Client: The target is a YbjN domain-containing protein from Glycomyces, possibly just one domain of it.

Target sequence: MSWTDLVHETEGLLAAFQGRPPSLEAVAIHQVSVNADGWEVRVRFDLREFPAQPPAKWATRYANTVQLDLGLGNLSRLAVTGVLRPVGPGRITIGGDRVNGIELAVAAGDFRVEAFGEVAMLRSLSAYLRGAGCFD

Starting minibinder, 72 residues: MLTVKLIIEFKKDKNGKKVIKSLRLRVKLPSGKEKRLSKKSDFGKISLNPDEGKVSIYPLNGKSVEELEEEE

Folding the sequences together gives this model.
């Protein structure tokens, strides 16, 4: 069982990773947002992994980094605490089940998110070239 | 550095519908100033950006986003 079993709309992500869900360890956390329309929390982050056989559109743009935006909707609770500074590697944990509810946790240094909701969904899957200015 | 605490809790109303029980955002700036929001505050979205050291608060009515960020 993988975290993708609990998250809707992961078909494209799994296809990009040849059917193997990427790890949510050592991710780079960019943004956590909460939207009052429907009360959804979203976490935007870069994966540590990049697929060995990437989709052509990612290869054409010379992407080396995959970015995801995961949403957890119909929240029952949300807690975010910490210091807002560039964080080192983070970890995202997704647990629970689709019947009793989904738990989402993020930990990156002092920055922590804990959320419980009903529907987890992959909202965005993209790739880009990180470190282009450091090329060569 | 900005210190953030955001807590949102929900409850069920008489019809069993989930509604907000409490919402509290506290952002502490390096200056010692604090920004606070509650469930009565009028916002559509809150964004916390660790890599930028920034909090953005988006009002519902299309007015300008309020940005809180570290100056140091």
């Amino acid at each position: 069982m993988s975290w993708t079993d609990l998250v809707h709309e992961t078909e494209g992500l799994l296809a990009a990773f040849q059917g193997r869900p990427p790890s949510l360890e050592a991710v780079a956390i960019h943004q956590v947002s909460v939207n009052a329309d429907g009360w959804e929390v979203r976490v935007r982050f870069d994966l540590r992994e990049f697929p060995a056989q990437p989709p052509a559109k990612w290869a054409t743009r010379y992407a080396n980094t995959v970015q995801l935006d995961l949403g957890l909707g119909n929240l029952s609770r949300l807690a975010v605490t910490g210091v807002l500074r560039p964080v080192g590697p983070g970890r995202i944990t997704i647990g629970g089940d689709r019947v009793n509810g989904i738990e989402l946790a993020v930990a990156a240094g002092d920055f922590r998110v804990e959320a419980f909701g009903e529907v987890a969904m992959l909202r965005s899957l993209s790739a880009y070239l990180r470190g282009a200015g450091c090329f060569d | 550095m900005l210190t953030v605490k955001l807590i949102i809790e929900f409850k069920k109303d008489k019809n069993g519908k989930k509604v907000i029980k409490s919402l509290r955002l506290r952002v502490k700036l390096p200056s010692g100033k604090e920004k606070r929001l509650s469930k009565k505050s009028d916002f559509g979205k809150i964004s916390l950006n660790p890599d930028e050291g920034k909090v953005s608060i988006y009002p519902l009515n299309g007015k300008s986003v309020e940005e809180l960020e570290e100056e140091e």

Where is the site?

Consultant: Along two target strand edges. Binder strand 1 pairs with the target's Ser76 to Gly82 stretch, and binder strand 4 with its Val32 to Ala36 stretch. Structures and outcomes alike come from computation, with nothing measured experimentally.

Client: How does V4A/K5R, in binder strand 1, fare?

Consultant: It ranks lower than the start, which stays. Binder Ala4 keeps the backbone hydrogen bond to target Gly82 but no longer reaches Leu84, while binder Arg5 meets target Thr81. Lost hydrophobic contact may outweigh that gain.

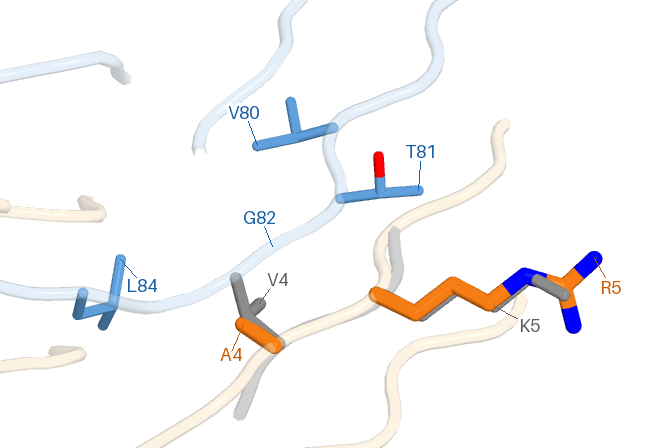
V4A/K5R with target Val80, Thr81, Gly82 and Leu84; old side chains are gray, new ones orange and target residues blue. Each close-up shows one of several predicted models, with close polar atoms joined by dashes; a bond that most other predictions lack is treated as absent in the text.

Client: What about L48F/P50L, in strand 4 and the following loop?

Consultant: Predicted affinity is higher, making this the best design so far. Binder Phe48 adds target Leu84 to its Val80 contact. Binder Leu50 keeps target Leu84 and Phe111, adds Ile29 and His30, and shifts its backbone bond from Arg85 to His30. Fuller hydrophobic coverage may help, as may the backbone NH that proline lacks. Both mutations carry forward.

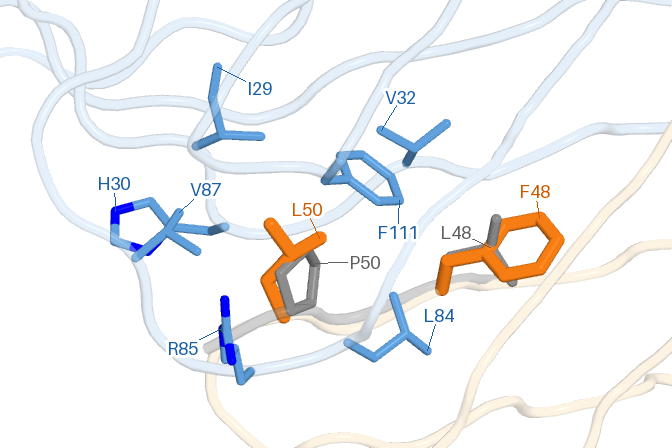
L48F/P50L near target Ile29, His30, Val32, Leu84 and Phe111.

Client: And adding L2F/K5R/F43Y/L50F?

Consultant: Predicted binding is far weaker. Binder Phe2 and Phe50 gain no partners, Arg5 slips off target Thr81, and binder residues 8, 23 and 43 lose their packing against target Trp39. Uncovering that ring may contribute, but no mutation is isolated.

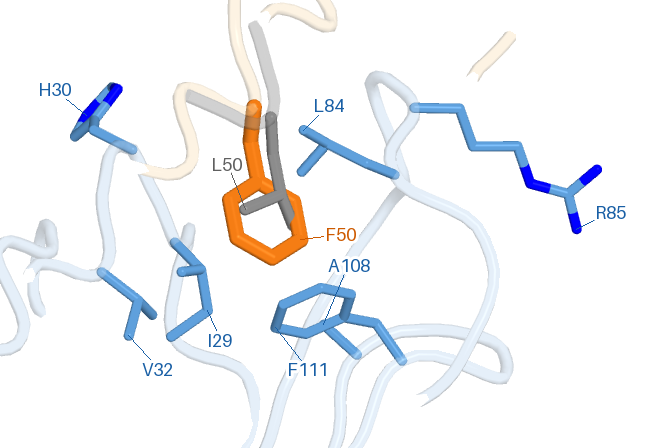
L50F among target Ile29, His30, Leu84 and Phe111.

Client: What does F10S/K45Y do in strands 1 and 4?

Consultant: It ranks lower. Binder Ser10 trades phenylalanine's packing against target Trp39 and Leu75 for a hydrogen bond to the Leu75 backbone. Binder Tyr45 gains target Ser33 and Asn35. A polar side chain may suit position 10's greasy surroundings poorly, though either mutation could be responsible.

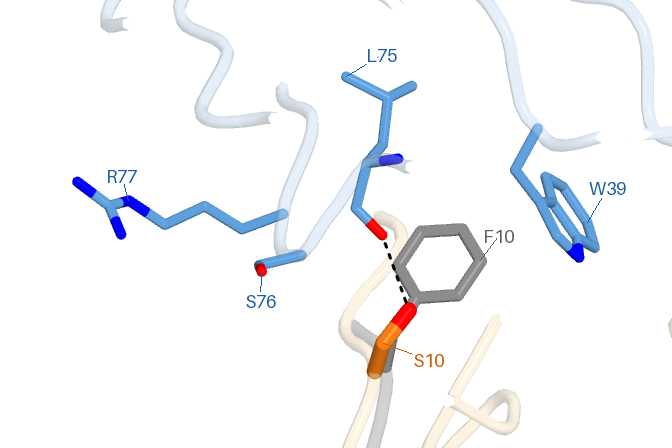
F10S beside target Trp39, Leu75, Ser76 and Arg77.

Client: And K18R/G44S, in strands 2 and 4?

Consultant: Predicted affinity is about the same, so neither is kept. Binder Arg18 preserves the salt bridge to target Glu118 but drops lysine's hydrogen bonds to Asn74, Leu75 and Ser76. Binder Ser44 pairs with the backbone of target Ala36, as glycine does.

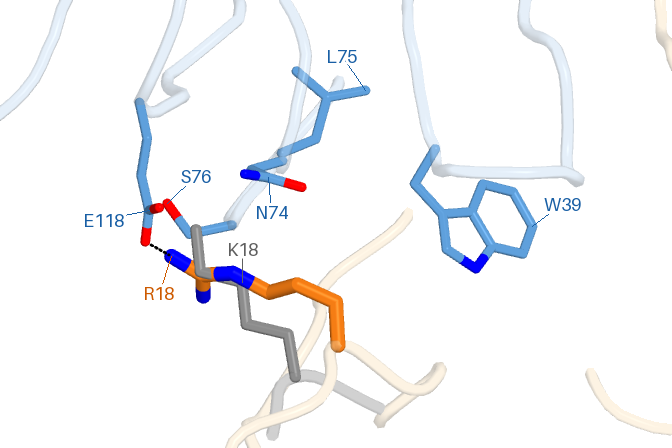
K18R with target Asn74, Leu75, Ser76 and Glu118.

Client: How about I8T/L23Y, in strands 1 and 2?

Consultant: Predicted binding is weaker. Binder Thr8 hydrogen-bonds to the target's Leu78 backbone but loses isoleucine's packing against Leu78 and Trp39. Binder Tyr23 also leaves that tryptophan. Polar groups seem poor substitutes on this nonpolar patch.

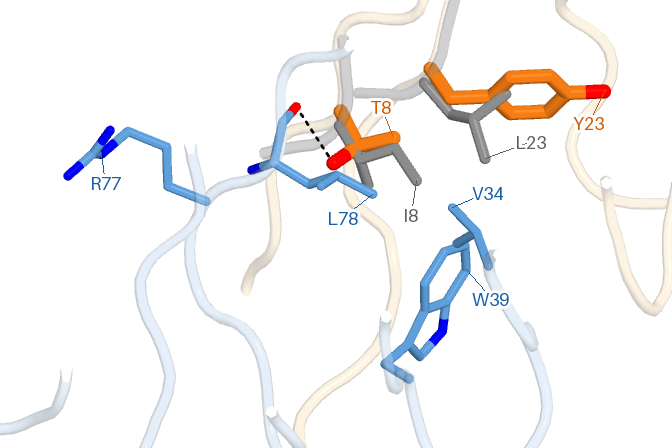
I8T/L23Y near target Val34, Trp39, Arg77 and Leu78.

Client: What comes of L23E/N49F?

Consultant: Lower predicted affinity. Binder Phe49 rests against target Gln31, which asparagine only grazes, but binder Glu23 and Ile8 lose target Trp39. A charge may be unwelcome where leucine covers that ring.

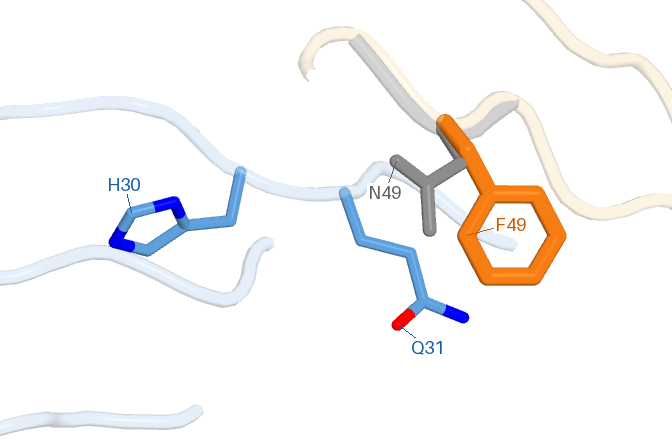
N49F beside target His30 and Gln31.

Client: And F10A/D51T?

Consultant: It ranks about level and is set aside. Binder Ala10 loses target Trp39 and Leu75, while binder Thr51 keeps the hydrogen bond to target His30. The ring at position 10 thus looks dispensable here, although a new salt bridge from binder Lys12 to target Glu118 may compensate.

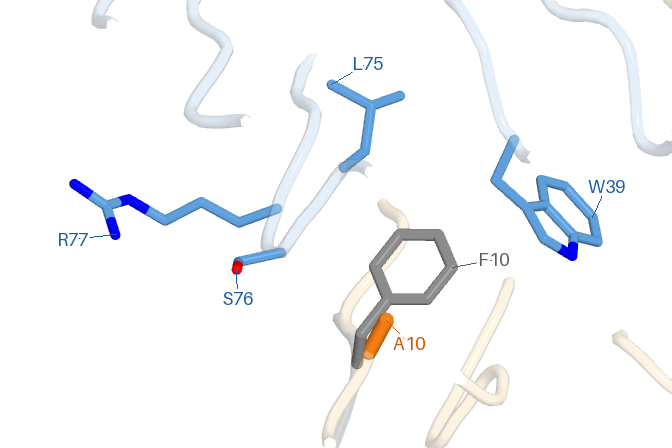
F10A with target Trp39, Leu75, Ser76 and Arg77.

Client: What about L6I/K54L, in strands 1 and 5?

Consultant: That design ranks far lower. Binder residue 6 still holds target Val80, and binder residue 54 still only brushes target Leu84. Nearby, binder Ile7 and Ile8 lose target Ala79 and Trp39 respectively, but the contacts don't explain so large a drop.

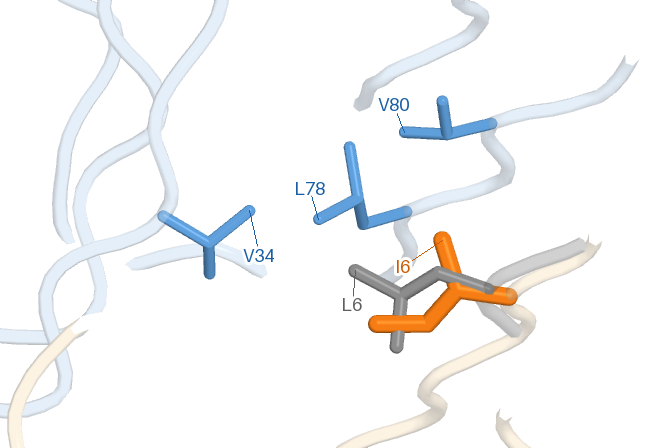
L6I near target Val34, Leu78 and Val80.

Client: How does I20L/G44S/I46L/S47A, in strands 2 and 4, fare?

Consultant: Predicted binding is stronger, and all four carry forward in the best design so far. Binder Ala47 replaces serine's hydrogen bond to target Gln31 with packing. Binder Leu20 stays on target Trp39, now joined by binder Lys40. Binder Ser44 and Leu46 keep their backbone bonds to target Ala36 and Val34. The overall fit may be snugger, but no single mutation earns the credit.

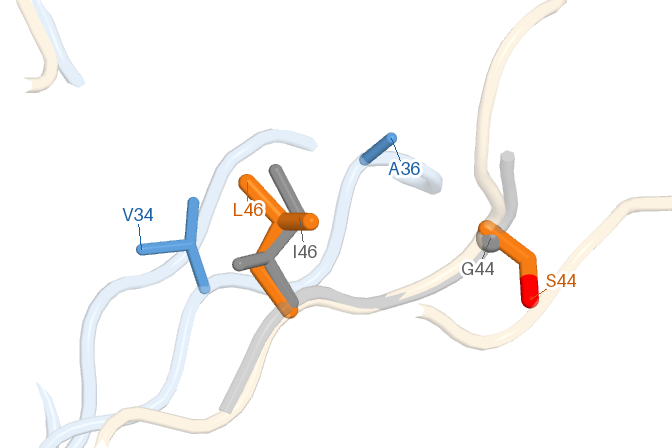
G44S/I46L alongside target Val34 and Ala36.

Client: And L46I/E72N on top of that?

Consultant: Predicted affinity hardly moves, so neither stays. Binder Ile46 adds side-chain contact with target Val34, while binder loop position 72 makes no lasting target contact either way.

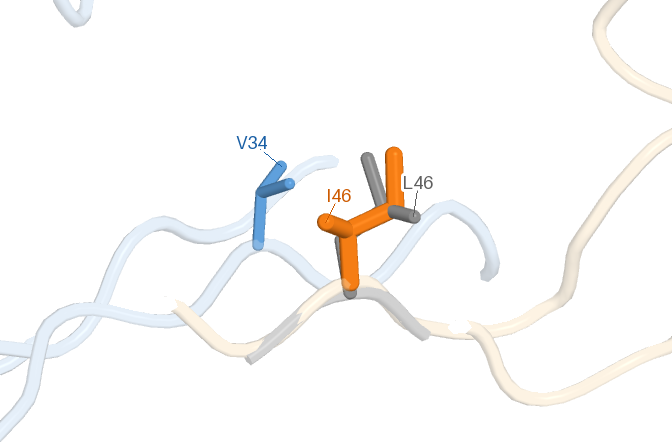
L46I beside target Val34.

Client: What happens with V4T/E9S/A47P/F48L?

Consultant: It ranks far lower, and the complex is too uncertain to read contacts from. Beforehand, binder Val4 and Phe48 both cover target Leu84. Threonine adds polarity there, leucine offers less surface, and proline could distort strand 4, but these are only possibilities.

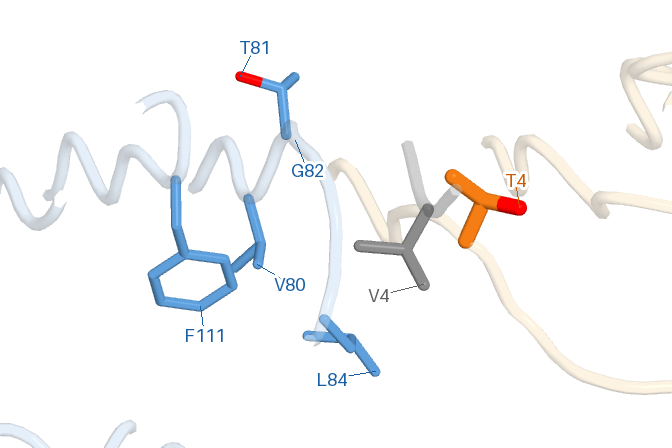
V4T laid onto the earlier design's pose, near target Thr81, Gly82 and Leu84.

Client: And K5S/N61D?

Consultant: The ranking is essentially unchanged, and neither is adopted. The shorter binder Ser5 gives up lysine's packing against target Thr81, suggesting that contact matters little. Binder loop position 61 has no stable target partner before or after.

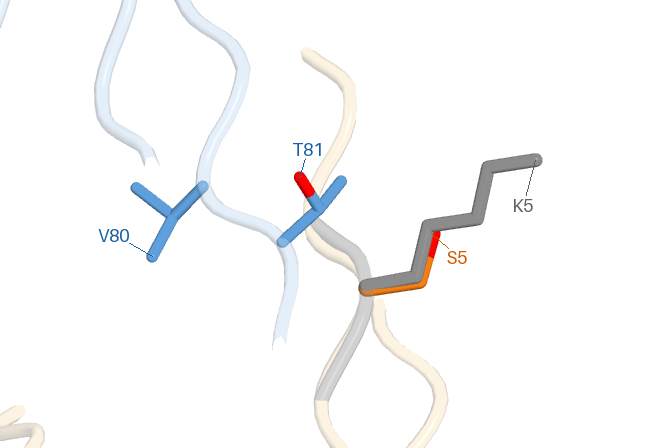
K5S next to target Val80 and Thr81.

Client: What about the pairing K5S/L46I?

Consultant: Predicted binding is again similar, so the best design so far stands. Binder Ser5 loosens from target Thr81, and binder Ile46 keeps the backbone bond to target Val34. Either leucine or isoleucine seems acceptable there.

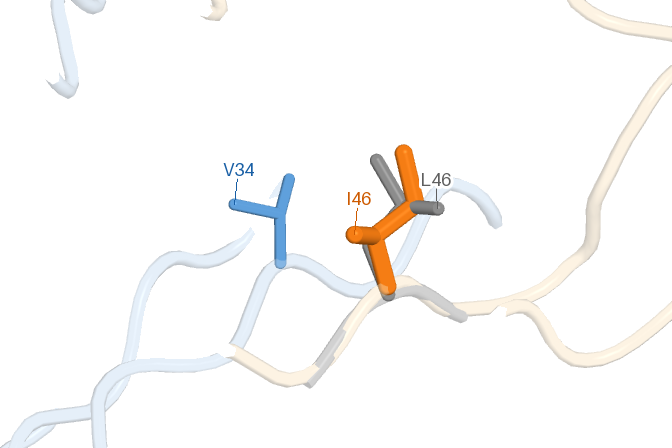
L46I with target Val34.

Client: How does I8W/L50V do?

Consultant: Predicted affinity is far lower, with no reliable placement of the binder. Tryptophan may crowd the space binder Ile8 fills against target Trp39 and Leu78, while valine may fall short of binder Leu50's partners. Their effects can't be separated.

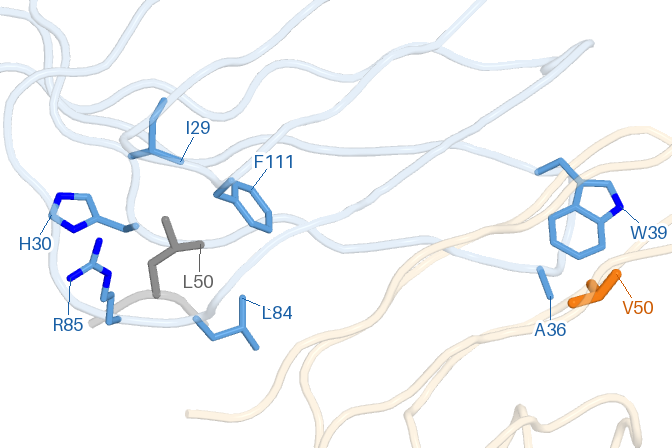
L50V laid onto the earlier design's pose, near target Ile29, His30, Leu84 and Phe111.

Client: And L2V/E9T/K18H/L46N?

Consultant: This ranks far lower, and its binding arrangement is unresolved. Histidine, shorter and mostly neutral, would probably forfeit binder Lys18's salt bridge to target Glu118. Asparagine may also suit the strand beside target Val34 less well than leucine.

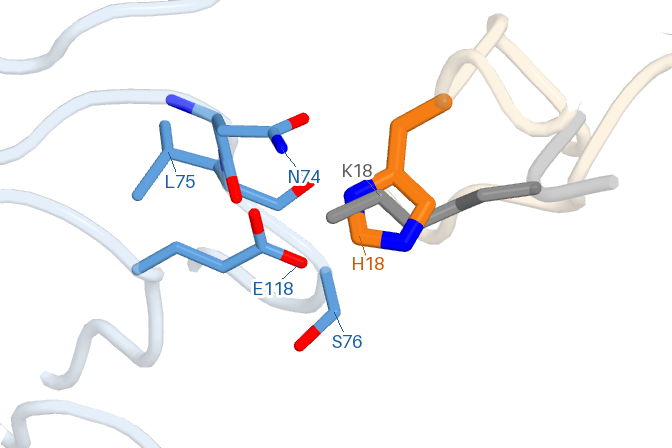
K18H with target Asn74, Leu75, Ser76 and Glu118.

Client: What about I8V/S44L/K45R/L50Y?

Consultant: Predicted affinity is comparable, and nothing carries forward. Binder Val8 retains isoleucine's partners, Leu44 reaches target Asp37, and binder Arg45 hydrogen-bonds to target Gln31. Binder Tyr50 bonds to the backbones of target Arg85 and Ala108, so a ring can fit there. Losses elsewhere, including binder Phe48 against target Leu84, may offset these gains.

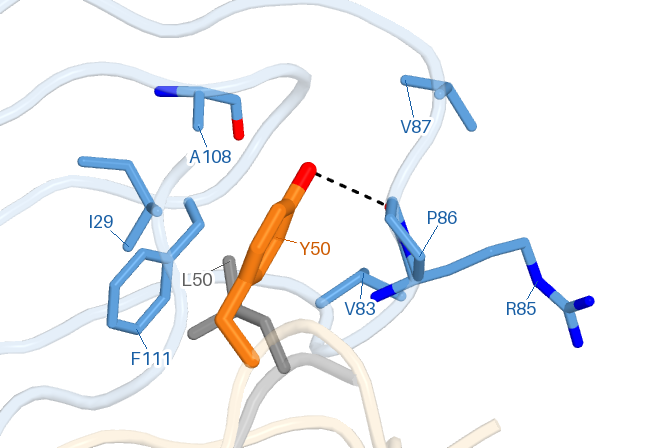
L50Y among target Ile29, Arg85, Pro86, Ala108 and Phe111.

Client: And K45E/V55P, in strands 4 and 5?

Consultant: Predicted binding is much weaker. Binder Glu45, like lysine, only skims the target, while binder Pro55 gains target Leu84 and binder Leu50 loses it. Those changes explain little; proline may disrupt the binder's sheet, or the reversed charge may be unfavorable.

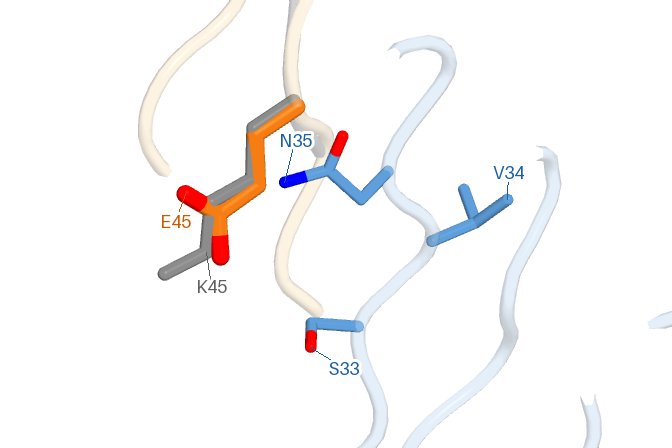
K45E near target Ser33, Val34 and Asn35.

Client: How does L46I/A47T compare?

Consultant: It ranks about equal and isn't kept. Binder Ile46 maintains backbone pairing with target Val34, and binder Thr47 touches target Ser33 as well as Gln31. Both branched residues suit strands, without an evident advantage here.

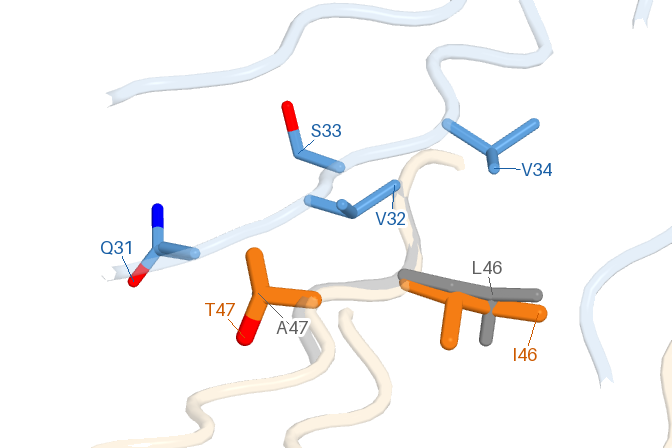
L46I/A47T alongside target Gln31, Val32, Ser33 and Val34.

Client: Which design is best overall?

Consultant: The one carrying I20L/G44S/I46L/S47A/L48F/P50L. It ranks higher than the start, and its interface is confidently predicted.

Its sequence: MLTVKLIIEFKKDKNGKKVLKSLRLRVKLPSGKEKRLSKKSDFSKLAFNLDEGKVSIYPLNGKSVEELEEEE

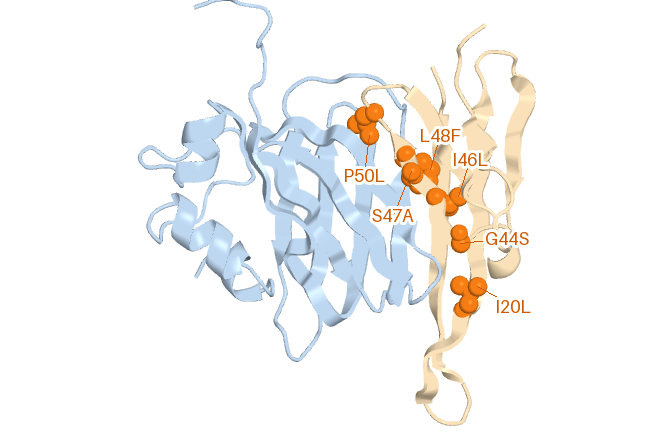
The final complex, with the target pale blue, the binder pale orange and side chains that differ from the start as orange spheres.

Client: So what does this target want from a binder?

Consultant: The predictions favor backbone pairing along both edges, through binder positions 4, 6, 8 and 10 on one side and 44, 46 and 48 on the other. They also favor hydrophobic cover: binder Val4, Phe48 and Leu50 around target Leu84, and isoleucine or valine at binder position 8, with Leu20, Leu23 and Phe43, around target Trp39. Lysine or arginine at binder position 18 complements target Glu118. Binder position 46 accepts leucine or isoleucine, and 47 alanine or threonine.

Because mutations come in groups, the cautions are inferences. The predictions disfavor designs with proline within binder strands 4 or 5, alanine or threonine at position 4, polar replacements at 8 or 23, tryptophan at 8, and even the mild-looking L6I/K54L. They favor intact strands carrying nonpolar side chains sized to fit around target Trp39 and Leu84.